The chemical problem at this site was to cover a patchwork of nonpolar and acidic side chains, spread over a strand, helices and loops, without stranding charges away from water. The target was a thioesterase domain-containing protein from Actinomycetota, possibly a single domain of it, and the binder was a 79-residue minibinder. All structures and binding effects here came from computation, not from measurement.

Target sequence: MENPFEDRRTFVGYTGIEMTEIGPDCAAGRLVITEDHHQPYGIVHGGVYCTLSETVASTGAATWAQAQGMAGAVGLTNITNFLKATTSGTLHAVATPVHRGRTQQIWNVEITREEDGRLVAQSQVRLQNVRDVSAF

Starting binder: MSREEALRLMDRVLAAVKERNKGFGEFEIRHELEGDANKVFVRKKGRELRMPVYLPGFRSEAMIANYVDYFARIFLRNQ

Folding the sequences together gives this model.
């Protein structure tokens, strides 16, 4: 991949997830829930939380890797606990590091509803550091 | 790269990102040096995206511009 950030349709763009904070020690994002995020019974699909967690964790991990002179990071494992069913409103995700090593990172993600502050999902995401863009 | 060269590079990057995203109406984009990072700020309708750019992690000016544009575009689209 010559330029991985070239403007093209991406899954994150498709979902409506936006980053609100990008940093090596913390990353945050938000998602306004629409009917496109629902599963057939009318609650937010579990995969939405997985995607939101993956996005904010990988952005934080990649930012830290870049601060270390590496190219970024790619996901290896995503474990997401779905704690409360949600139908509408806005999700807020905050990712913070658990471990940042030479080859791998682990980030914790908490997803809350902006409207009442309730924790609705929690994840740990493990990522592989990537030393240069040629490895992509 | 000297501090001056980095600031001029970021000037060009932000000018390119501003042009690419002019279709989203009025917004502000600026940069400043904070410690070892070139921080970029994108502001629209009272909301702000803040992101660091660590220049050594990028192979070219074009790559830096696309990196900033990727996050800026998603932020601006949602405003």
């Amino acid at each position: 991949m010559e330029n991985p950030f070239e403007d093209r349709r991406t899954f994150v763009g498709y979902t409506g997830i936006e980053m609100t904070e990008i940093g090596p020690d913390c990353a945050a994002g938000r998602l306004v829930i629409t009917e496109d995020h629902h599963q057939p019974y009318g609650i937010v699909h579990g995969g939405v939380y997985c995607t939101l967690s993956e996005t904010v964790a990988s952005t934080g991990a990649a930012t830290w890797a870049q601060a270390q002179g590496m190219a970024g990071a790619v996901g290896l494992t995503n474990i997401t606990n779905f704690l409360k069913a949600t139908t509408s409103g806005t999700l807020h995700a905050v990712a913070t590091p658990v471990h940042r090593g030479r080859t791998q990172q682990i980030w914790n993600v908490e997803i809350t509803r902006e409207e009442d502050g309730r924790l609705v999902a929690q994840s740990q995401v493990r990522l592989q550091n990537v030393r240069d863009v040629s490895a992509f | 790269m000297s501090r001056e060269e980095a600031l001029r590079l970021m000037d060009r990057v932000l000018a390119a990102v501003k042009e690419r995203n002019k279709g989203f109406g009025e917004f502000e984009i600026r940069h400043e040096l904070e410690g070892d990072a070139n921080k970029v700020f994108v502001r629209k309708k009272g909301r702000e995206l803040r992101m660091p750019v660590y220049l050594p992690g990028f192979r070219s000016e074009a790559m830096i511009a696309n990196y900033v544009d990727y996050f800026a575009r998603i932020f601006l689209r949602n405003q």

At the outset, the binder's third strand lay along target residues Thr20 to Gly23, and the following loop reached target Gln66, Ala67 and Val133. Its second helix ran from the target's N-terminal loop, around Phe5, to Glu18. Each mutant was made from, and compared with, the best design so far, called the template.

## E48N

The E48N mutant was predicted to perform on a par with the template. Binder position 48, in the third strand, only grazed target Thr20 as either glutamate or asparagine, so its charge probably mattered little. The hydrogen bond from binder Gln79 to target Glu18 disappeared without evident cost. The template was kept.

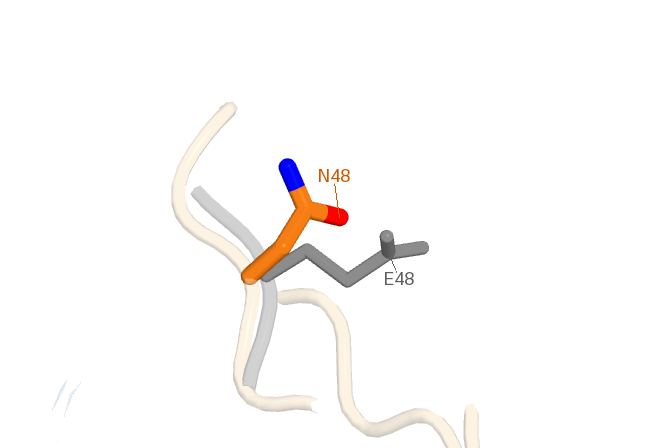
E48N, with no target residue near enough to draw; in the close-ups the old side chain is gray, the new one orange and target residues blue. In every panel, a dashed line is a polar contact in that particular model; the description keeps to bonds found in a majority of the models.

## P56V

The P56V mutant was predicted to associate far more readily than the template. In the binder's loop, Pro56 had made no steady contact, whereas valine packed against target Gly69. Binder Tyr54 gained packing on target Thr63, and binder Phe58 and Tyr67 on target Gln66. The strand gave some ground: binder Leu49 left target Thr20, and binder Arg50 lost its salt bridge to target Glu21 and its backbone hydrogen bond to target Ile22. Removing proline's constraint may have let the loop settle against the target. This mutant became the template.

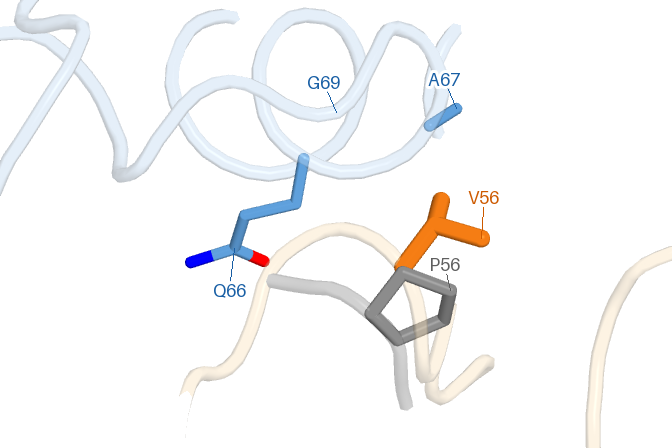
P56V with target Gln66, Ala67 and Gly69.

## R59K

Carrying R59K, the binder was expected to attach as firmly as the template. Arg59, in the same binder loop, had packed against target Asp132 and formed a salt bridge with it. Lysine kept the bridge without the packing, which apparently sufficed. Arginine stayed.

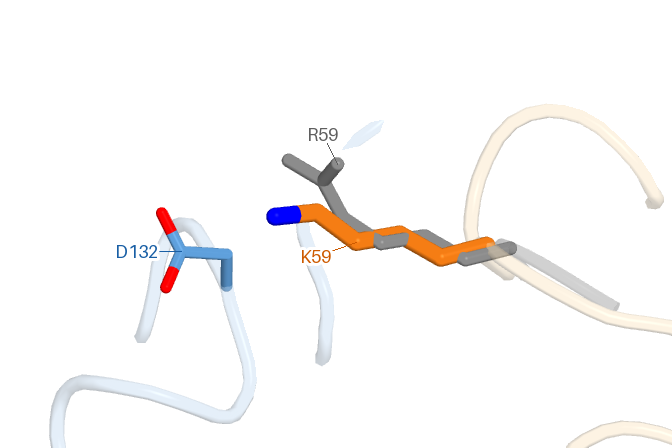
R59K with target Asp132.

## I74N

In the model, I74N looked like a far better binder than the template. Ile74, on the binder's second helix, had rested on target Val12. Asparagine instead hydrogen-bonded to the backbone of target Ile17 and Met19 and packed against Glu18. A small amide can satisfy exposed main-chain groups that a hydrocarbon can only cover, which plausibly explained the gain. The mutation was carried forward.

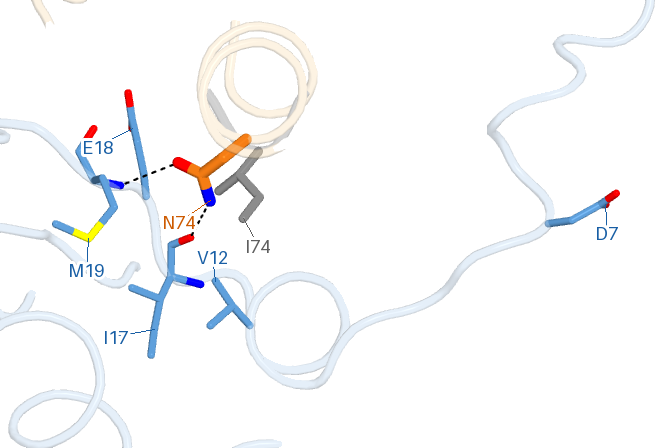
I74N with target Asp7, Val12, Ile17, Glu18 and Met19.

## R50E

The computed binding of R50E was about as strong as the template's. In this template, binder strand residue Arg50 made only glancing contact with target Ile22, and glutamate did the same. With no salt bridge at stake, reversing the charge seemed to cost little. It was not adopted.

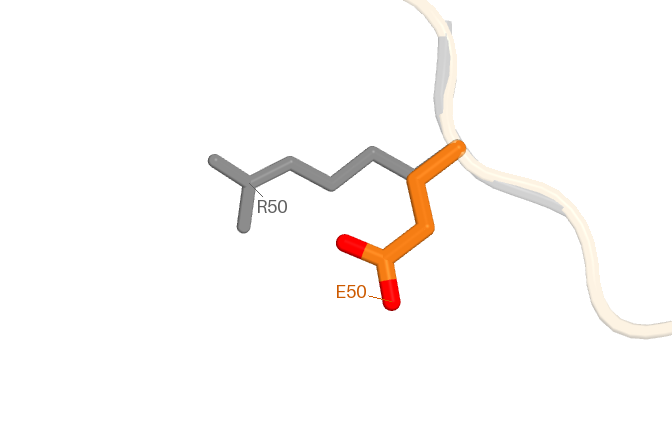
R50E, with no target residue near enough to draw.

## R59I

R59I was predicted to reduce affinity relative to the template. Isoleucine preserved the binder loop's packing on target Val133 but lost the salt bridge to target Asp132. A branched hydrocarbon may have been a poor neighbour for that carboxylate, offering no polar interaction in return for crowding it. Arg59 was retained.

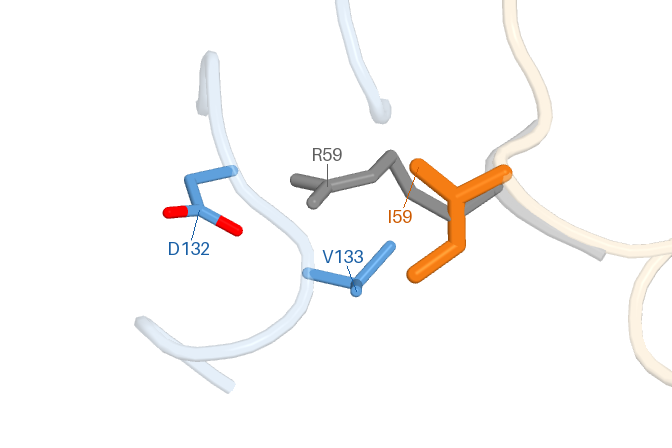
R59I with target Asp132 and Val133.

## R20A

The R20A mutant performed far worse than the template in the prediction, and could not be placed on the target with confidence. Binder Arg20, in the first helix, had only brushed target Asn3 and Phe5, too little to explain the result. It may have supported the binder's own fold, but that remained conjecture. The template stood.

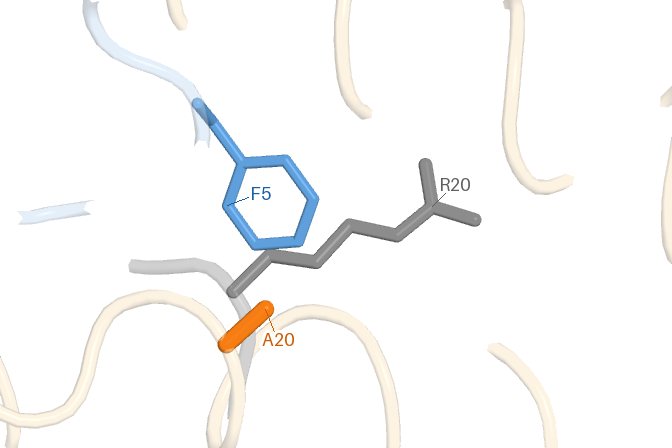
R20A laid onto the earlier design's pose, with target Phe5.

## Q79L

The Q79L mutant was expected to associate far less readily than the template. The binder's C-terminal glutamine had hydrogen-bonded to target Glu18, while leucine found no steady contact. Binder Asn74 also lost its bond to the backbone of target Met19. Since E48N had shed the Glu18 bond harmlessly, that loss alone was an incomplete explanation; a nonpolar residue may have unsettled this polar corner. Gln79 stayed.

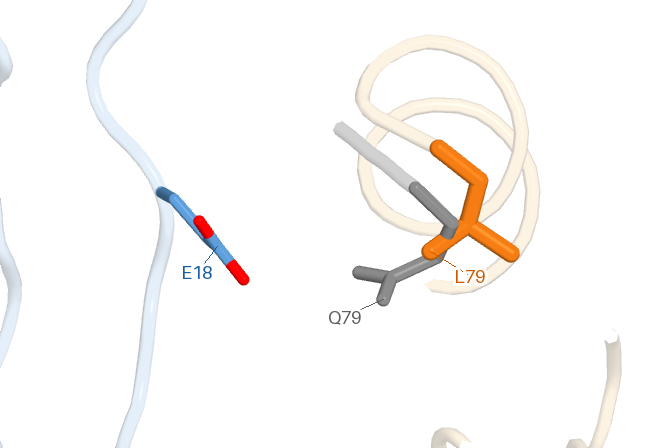
Q79L with target Glu18.

## Y67F

With Y67F, the binder was predicted to attach less firmly than the template. Tyr67, on the binder's second helix, both packed against target Gln66 and hydrogen-bonded to it. Phenylalanine kept only the packing. Perhaps a bulky ring sat poorly beside that amide without a hydroxyl to engage it. Tyrosine was kept.

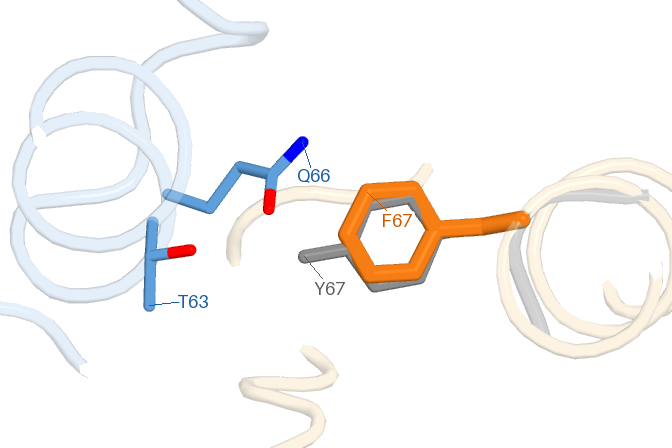
Y67F with target Thr63 and Gln66.

## R47Y

R47Y looked like a worse binder than the template in the calculation. Arg47, on the binder's third strand, had formed a salt bridge with target Glu18, and tyrosine made no steady contact at all. The long cationic side chain probably suited this acidic spot better than a neutral ring. The mutation was dropped.

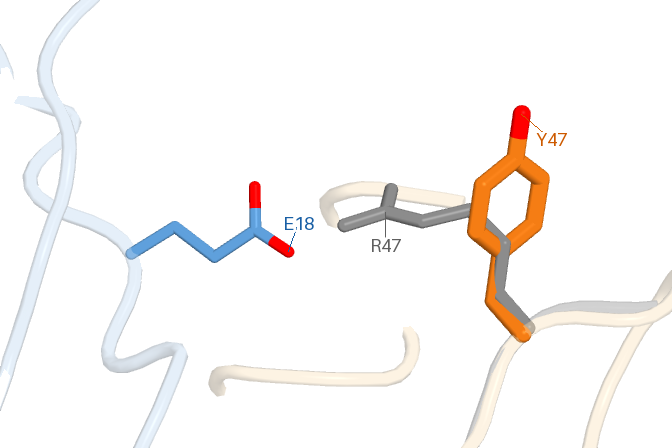
R47Y with target Glu18.

## P52A

The modelled binding of P52A was stronger than the template's. Binder Pro52 had packed on target Ile22 and Gly23, but proline has no backbone NH to offer a neighbouring strand. Alanine made a backbone hydrogen bond with target Ile22. Binder Arg50 gained one with target Thr20, and binder Leu49 packed on target Met19 and Thr20.

Better strand pairing apparently outweighed the loss of binder Tyr54's packing on target Gln66 and of binder Asn74's bond to target Met19. This mutant became the template.

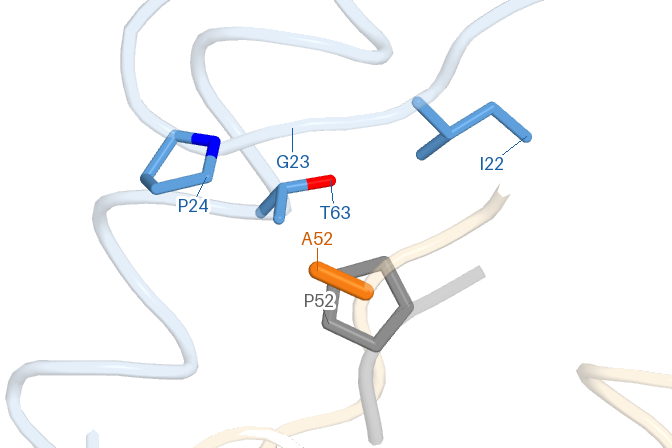
P52A with target Ile22, Gly23, Pro24 and Thr63.

## R77F

R77F was predicted to preserve the template's affinity. Arg77, late in the binder's second helix, had only skimmed target Gly13, and the phenyl ring found no lasting partner. Binder Asn78 lost its hydrogen bond to the backbone of target Gly16, with little apparent effect. The template was unchanged.

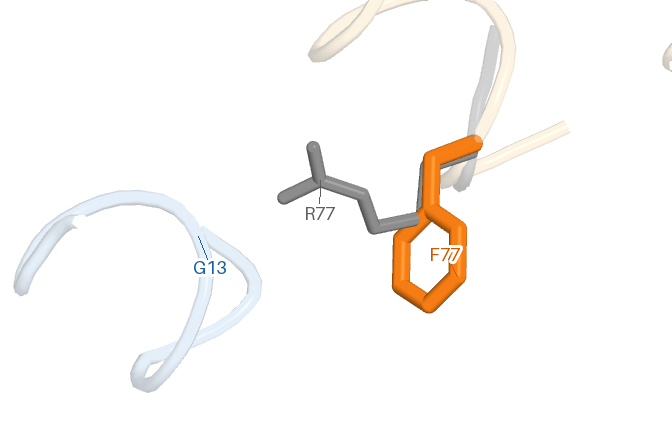
R77F with target Gly13.

## R59N

The R59N mutant performed on a par with the template in the model. Asparagine gave up the salt bridge to target Asp132 and hardly reached Val133, while binder Asn78 gained a hydrogen bond to target Glu18. So the bridge was dispensable here, unless the new bond compensated. Set beside lysine and isoleucine, tested on earlier templates, this suggested that polarity mattered more than charge at binder position 59. Arginine remained.

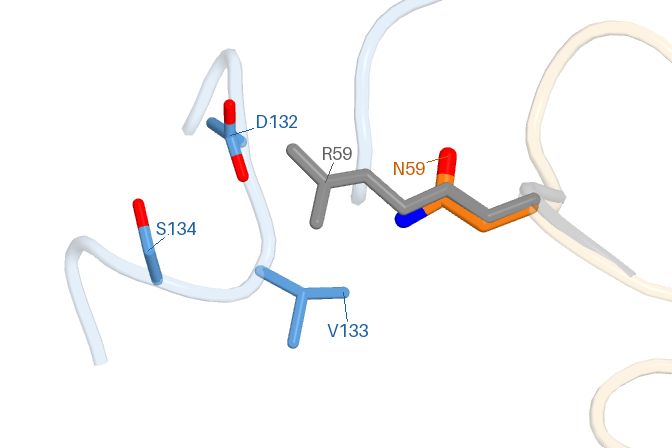
R59N with target Asp132, Val133 and Ser134.

## F75M

The F75M mutant was predicted to associate as readily as the template. Phe75, on the binder's second helix, lay at the fringe of target Glu18 and Met19, and methionine merely grazed Glu18. Binder Asn78 traded its packing on that glutamate for a hydrogen bond, while binder Gln79 lost its own bond to it. The exchange seemed roughly even, and Phe75 was kept.

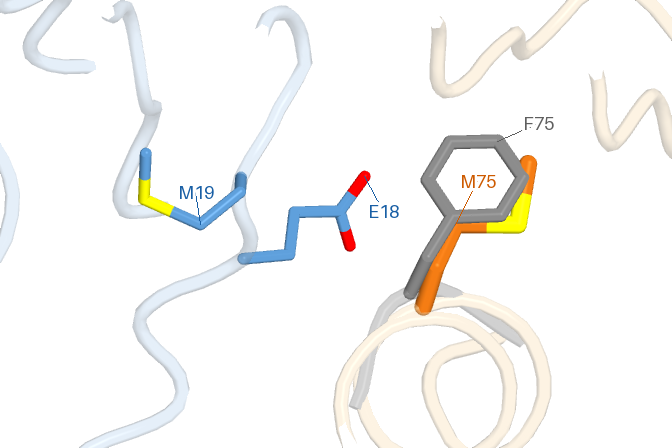
F75M with target Glu18 and Met19.

## Y67A

Carrying Y67A, the binder was expected to hold on with equal firmness. Alanine still touched target Phe5 but lost both the packing and the hydrogen bond with target Gln66. That bond was therefore not essential, and its loss could not by itself account for Y67F. Keeping the ring without its hydroxyl may have been worse than removing both, although the templates differed. Tyr67 stayed.

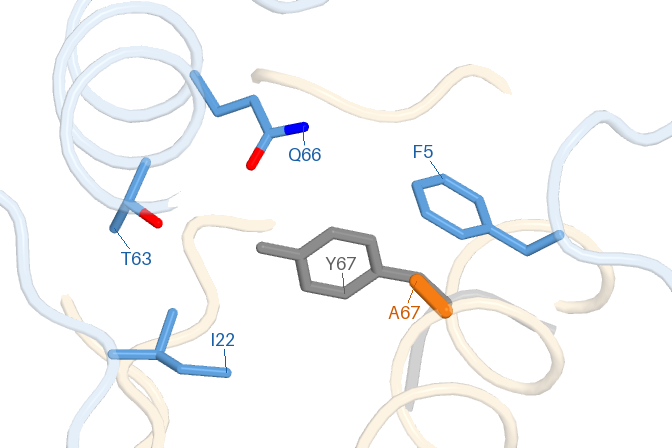
Y67A with target Phe5, Ile22, Thr63 and Gln66.

## V56A

In the prediction, V56A looked like neither a better nor a worse binder than the template. Valine's packing on target Gly69 dwindled to slight contact with Gly69 and Gln66, while binder Tyr54 regained its packing on target Gln66. The earlier gain at this loop position may thus have owed more to removing proline than to adding valine. Val56 was retained.

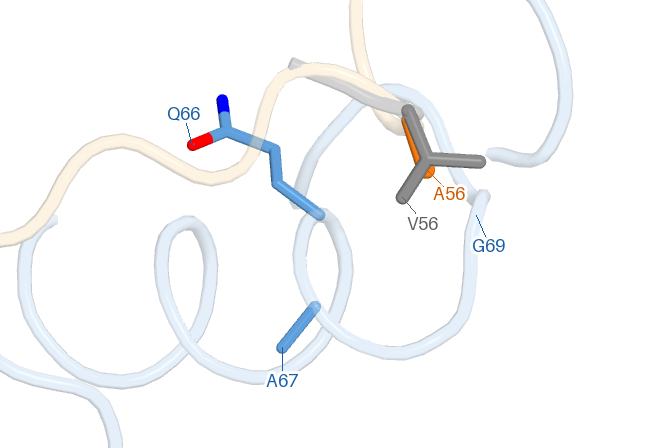
V56A with target Gln66, Ala67 and Gly69.

## F71H

The computed binding of F71H was about equal to the template's. Phe71, on the binder's second helix, had covered target Met19, Ile22 and Thr59, whereas the smaller, more polar histidine packed only on Ile22. Binder Tyr67 also lost its hydrogen bond and packing with target Gln66. The contacts did not explain why these losses were tolerated. The template stood.

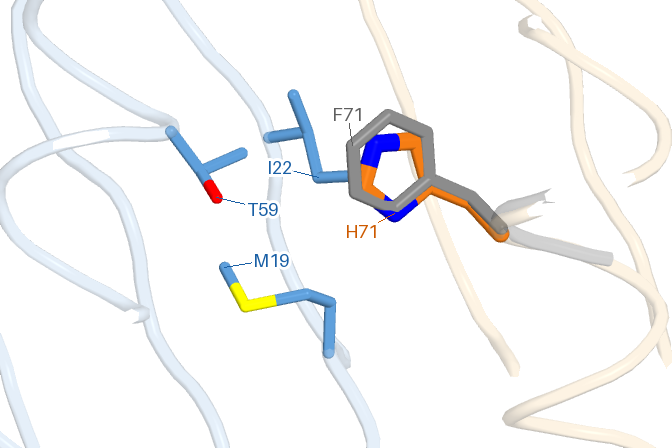
F71H with target Met19, Ile22 and Thr59.

## N66D

N66D was predicted to leave affinity about where the template had it. Asn66, on the binder's second helix, had packed on target Asn3 and Phe5, and aspartate kept the Phe5 contact. Its similar shape may have been enough, despite the added charge near an acidic target loop. It was not carried forward.

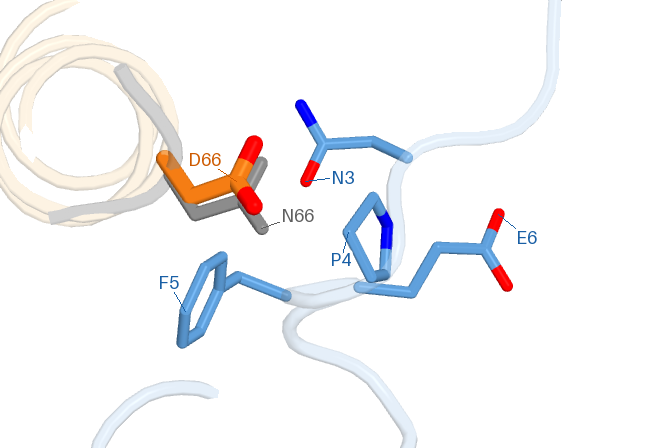
N66D with target Asn3, Pro4, Phe5 and Glu6.

## R73V

The R73V mutant was predicted to perform on a par with the template. Arg73, on the binder's second helix, had packed against target Asp7 and formed a salt bridge with it; valine made no steady contact. Binder Asn78 gained a hydrogen bond to target Glu18. That may have compensated, or the bridge may have been worth little in competition with water. Arg73 stayed.

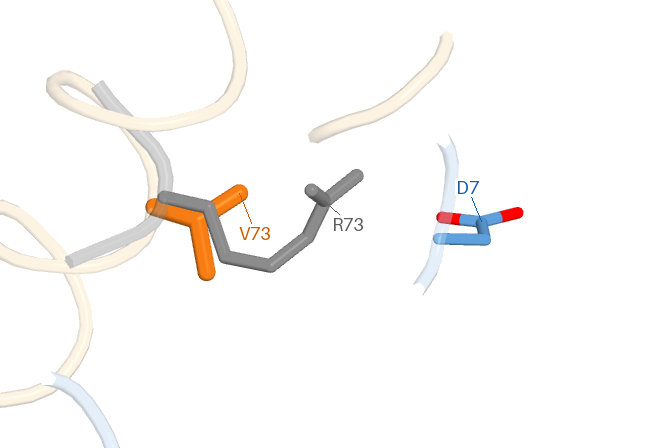
R73V with target Asp7.

## What the target wanted

The best design was P56V+I74N+P52A. It was predicted to bind far better than the starting design, with a confidently modelled interface.

Final binder: MSREEALRLMDRVLAAVKERNKGFGEFEIRHELEGDANKVFVRKKGRELRMAVYLVGFRSEAMIANYVDYFARNFLRNQ

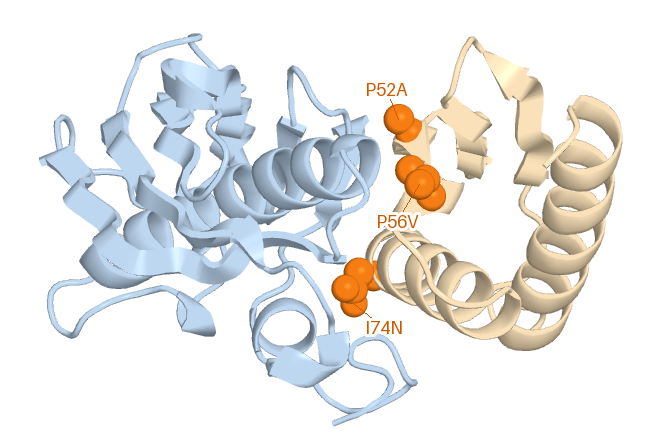
The final complex, with the target pale blue, the binder pale orange and the side chains that differ from the start as orange spheres.

The predictions favored a binder strand paired with the target's, through the backbone of binder Arg50 and Ala52 to target Thr20 and Ile22. Around it, binder Leu49, Met51 and Phe71 covered the nonpolar patch at target Ile22. Binder Tyr54, Val56 and Phe58 lay against the target from Thr63 to Gly69, and binder Asn66, Tyr67 and Tyr70 met target Phe5. Alanine suited binder position 52, and either valine or alanine suited 56.

Near target Glu18, the predictions favored polar binder residues: arginine at 47, glutamine at 79 and asparagine at 74, although Asn74's contacts did not persist in the final model. Binder position 59 accepted arginine, lysine or asparagine, and 67 accepted tyrosine or alanine. Binder Arg20 was worth keeping, for reasons the interface did not reveal, while positions 48, 50, 66, 71, 73, 75 and 77 each tolerated the substitution tried.

The choices to avoid in the binder, by these predictions, were proline at 52 or 56, alanine at 20, phenylalanine at 67, and greasy or aromatic side chains in place of the polar ones at 47, 59, 74 and 79.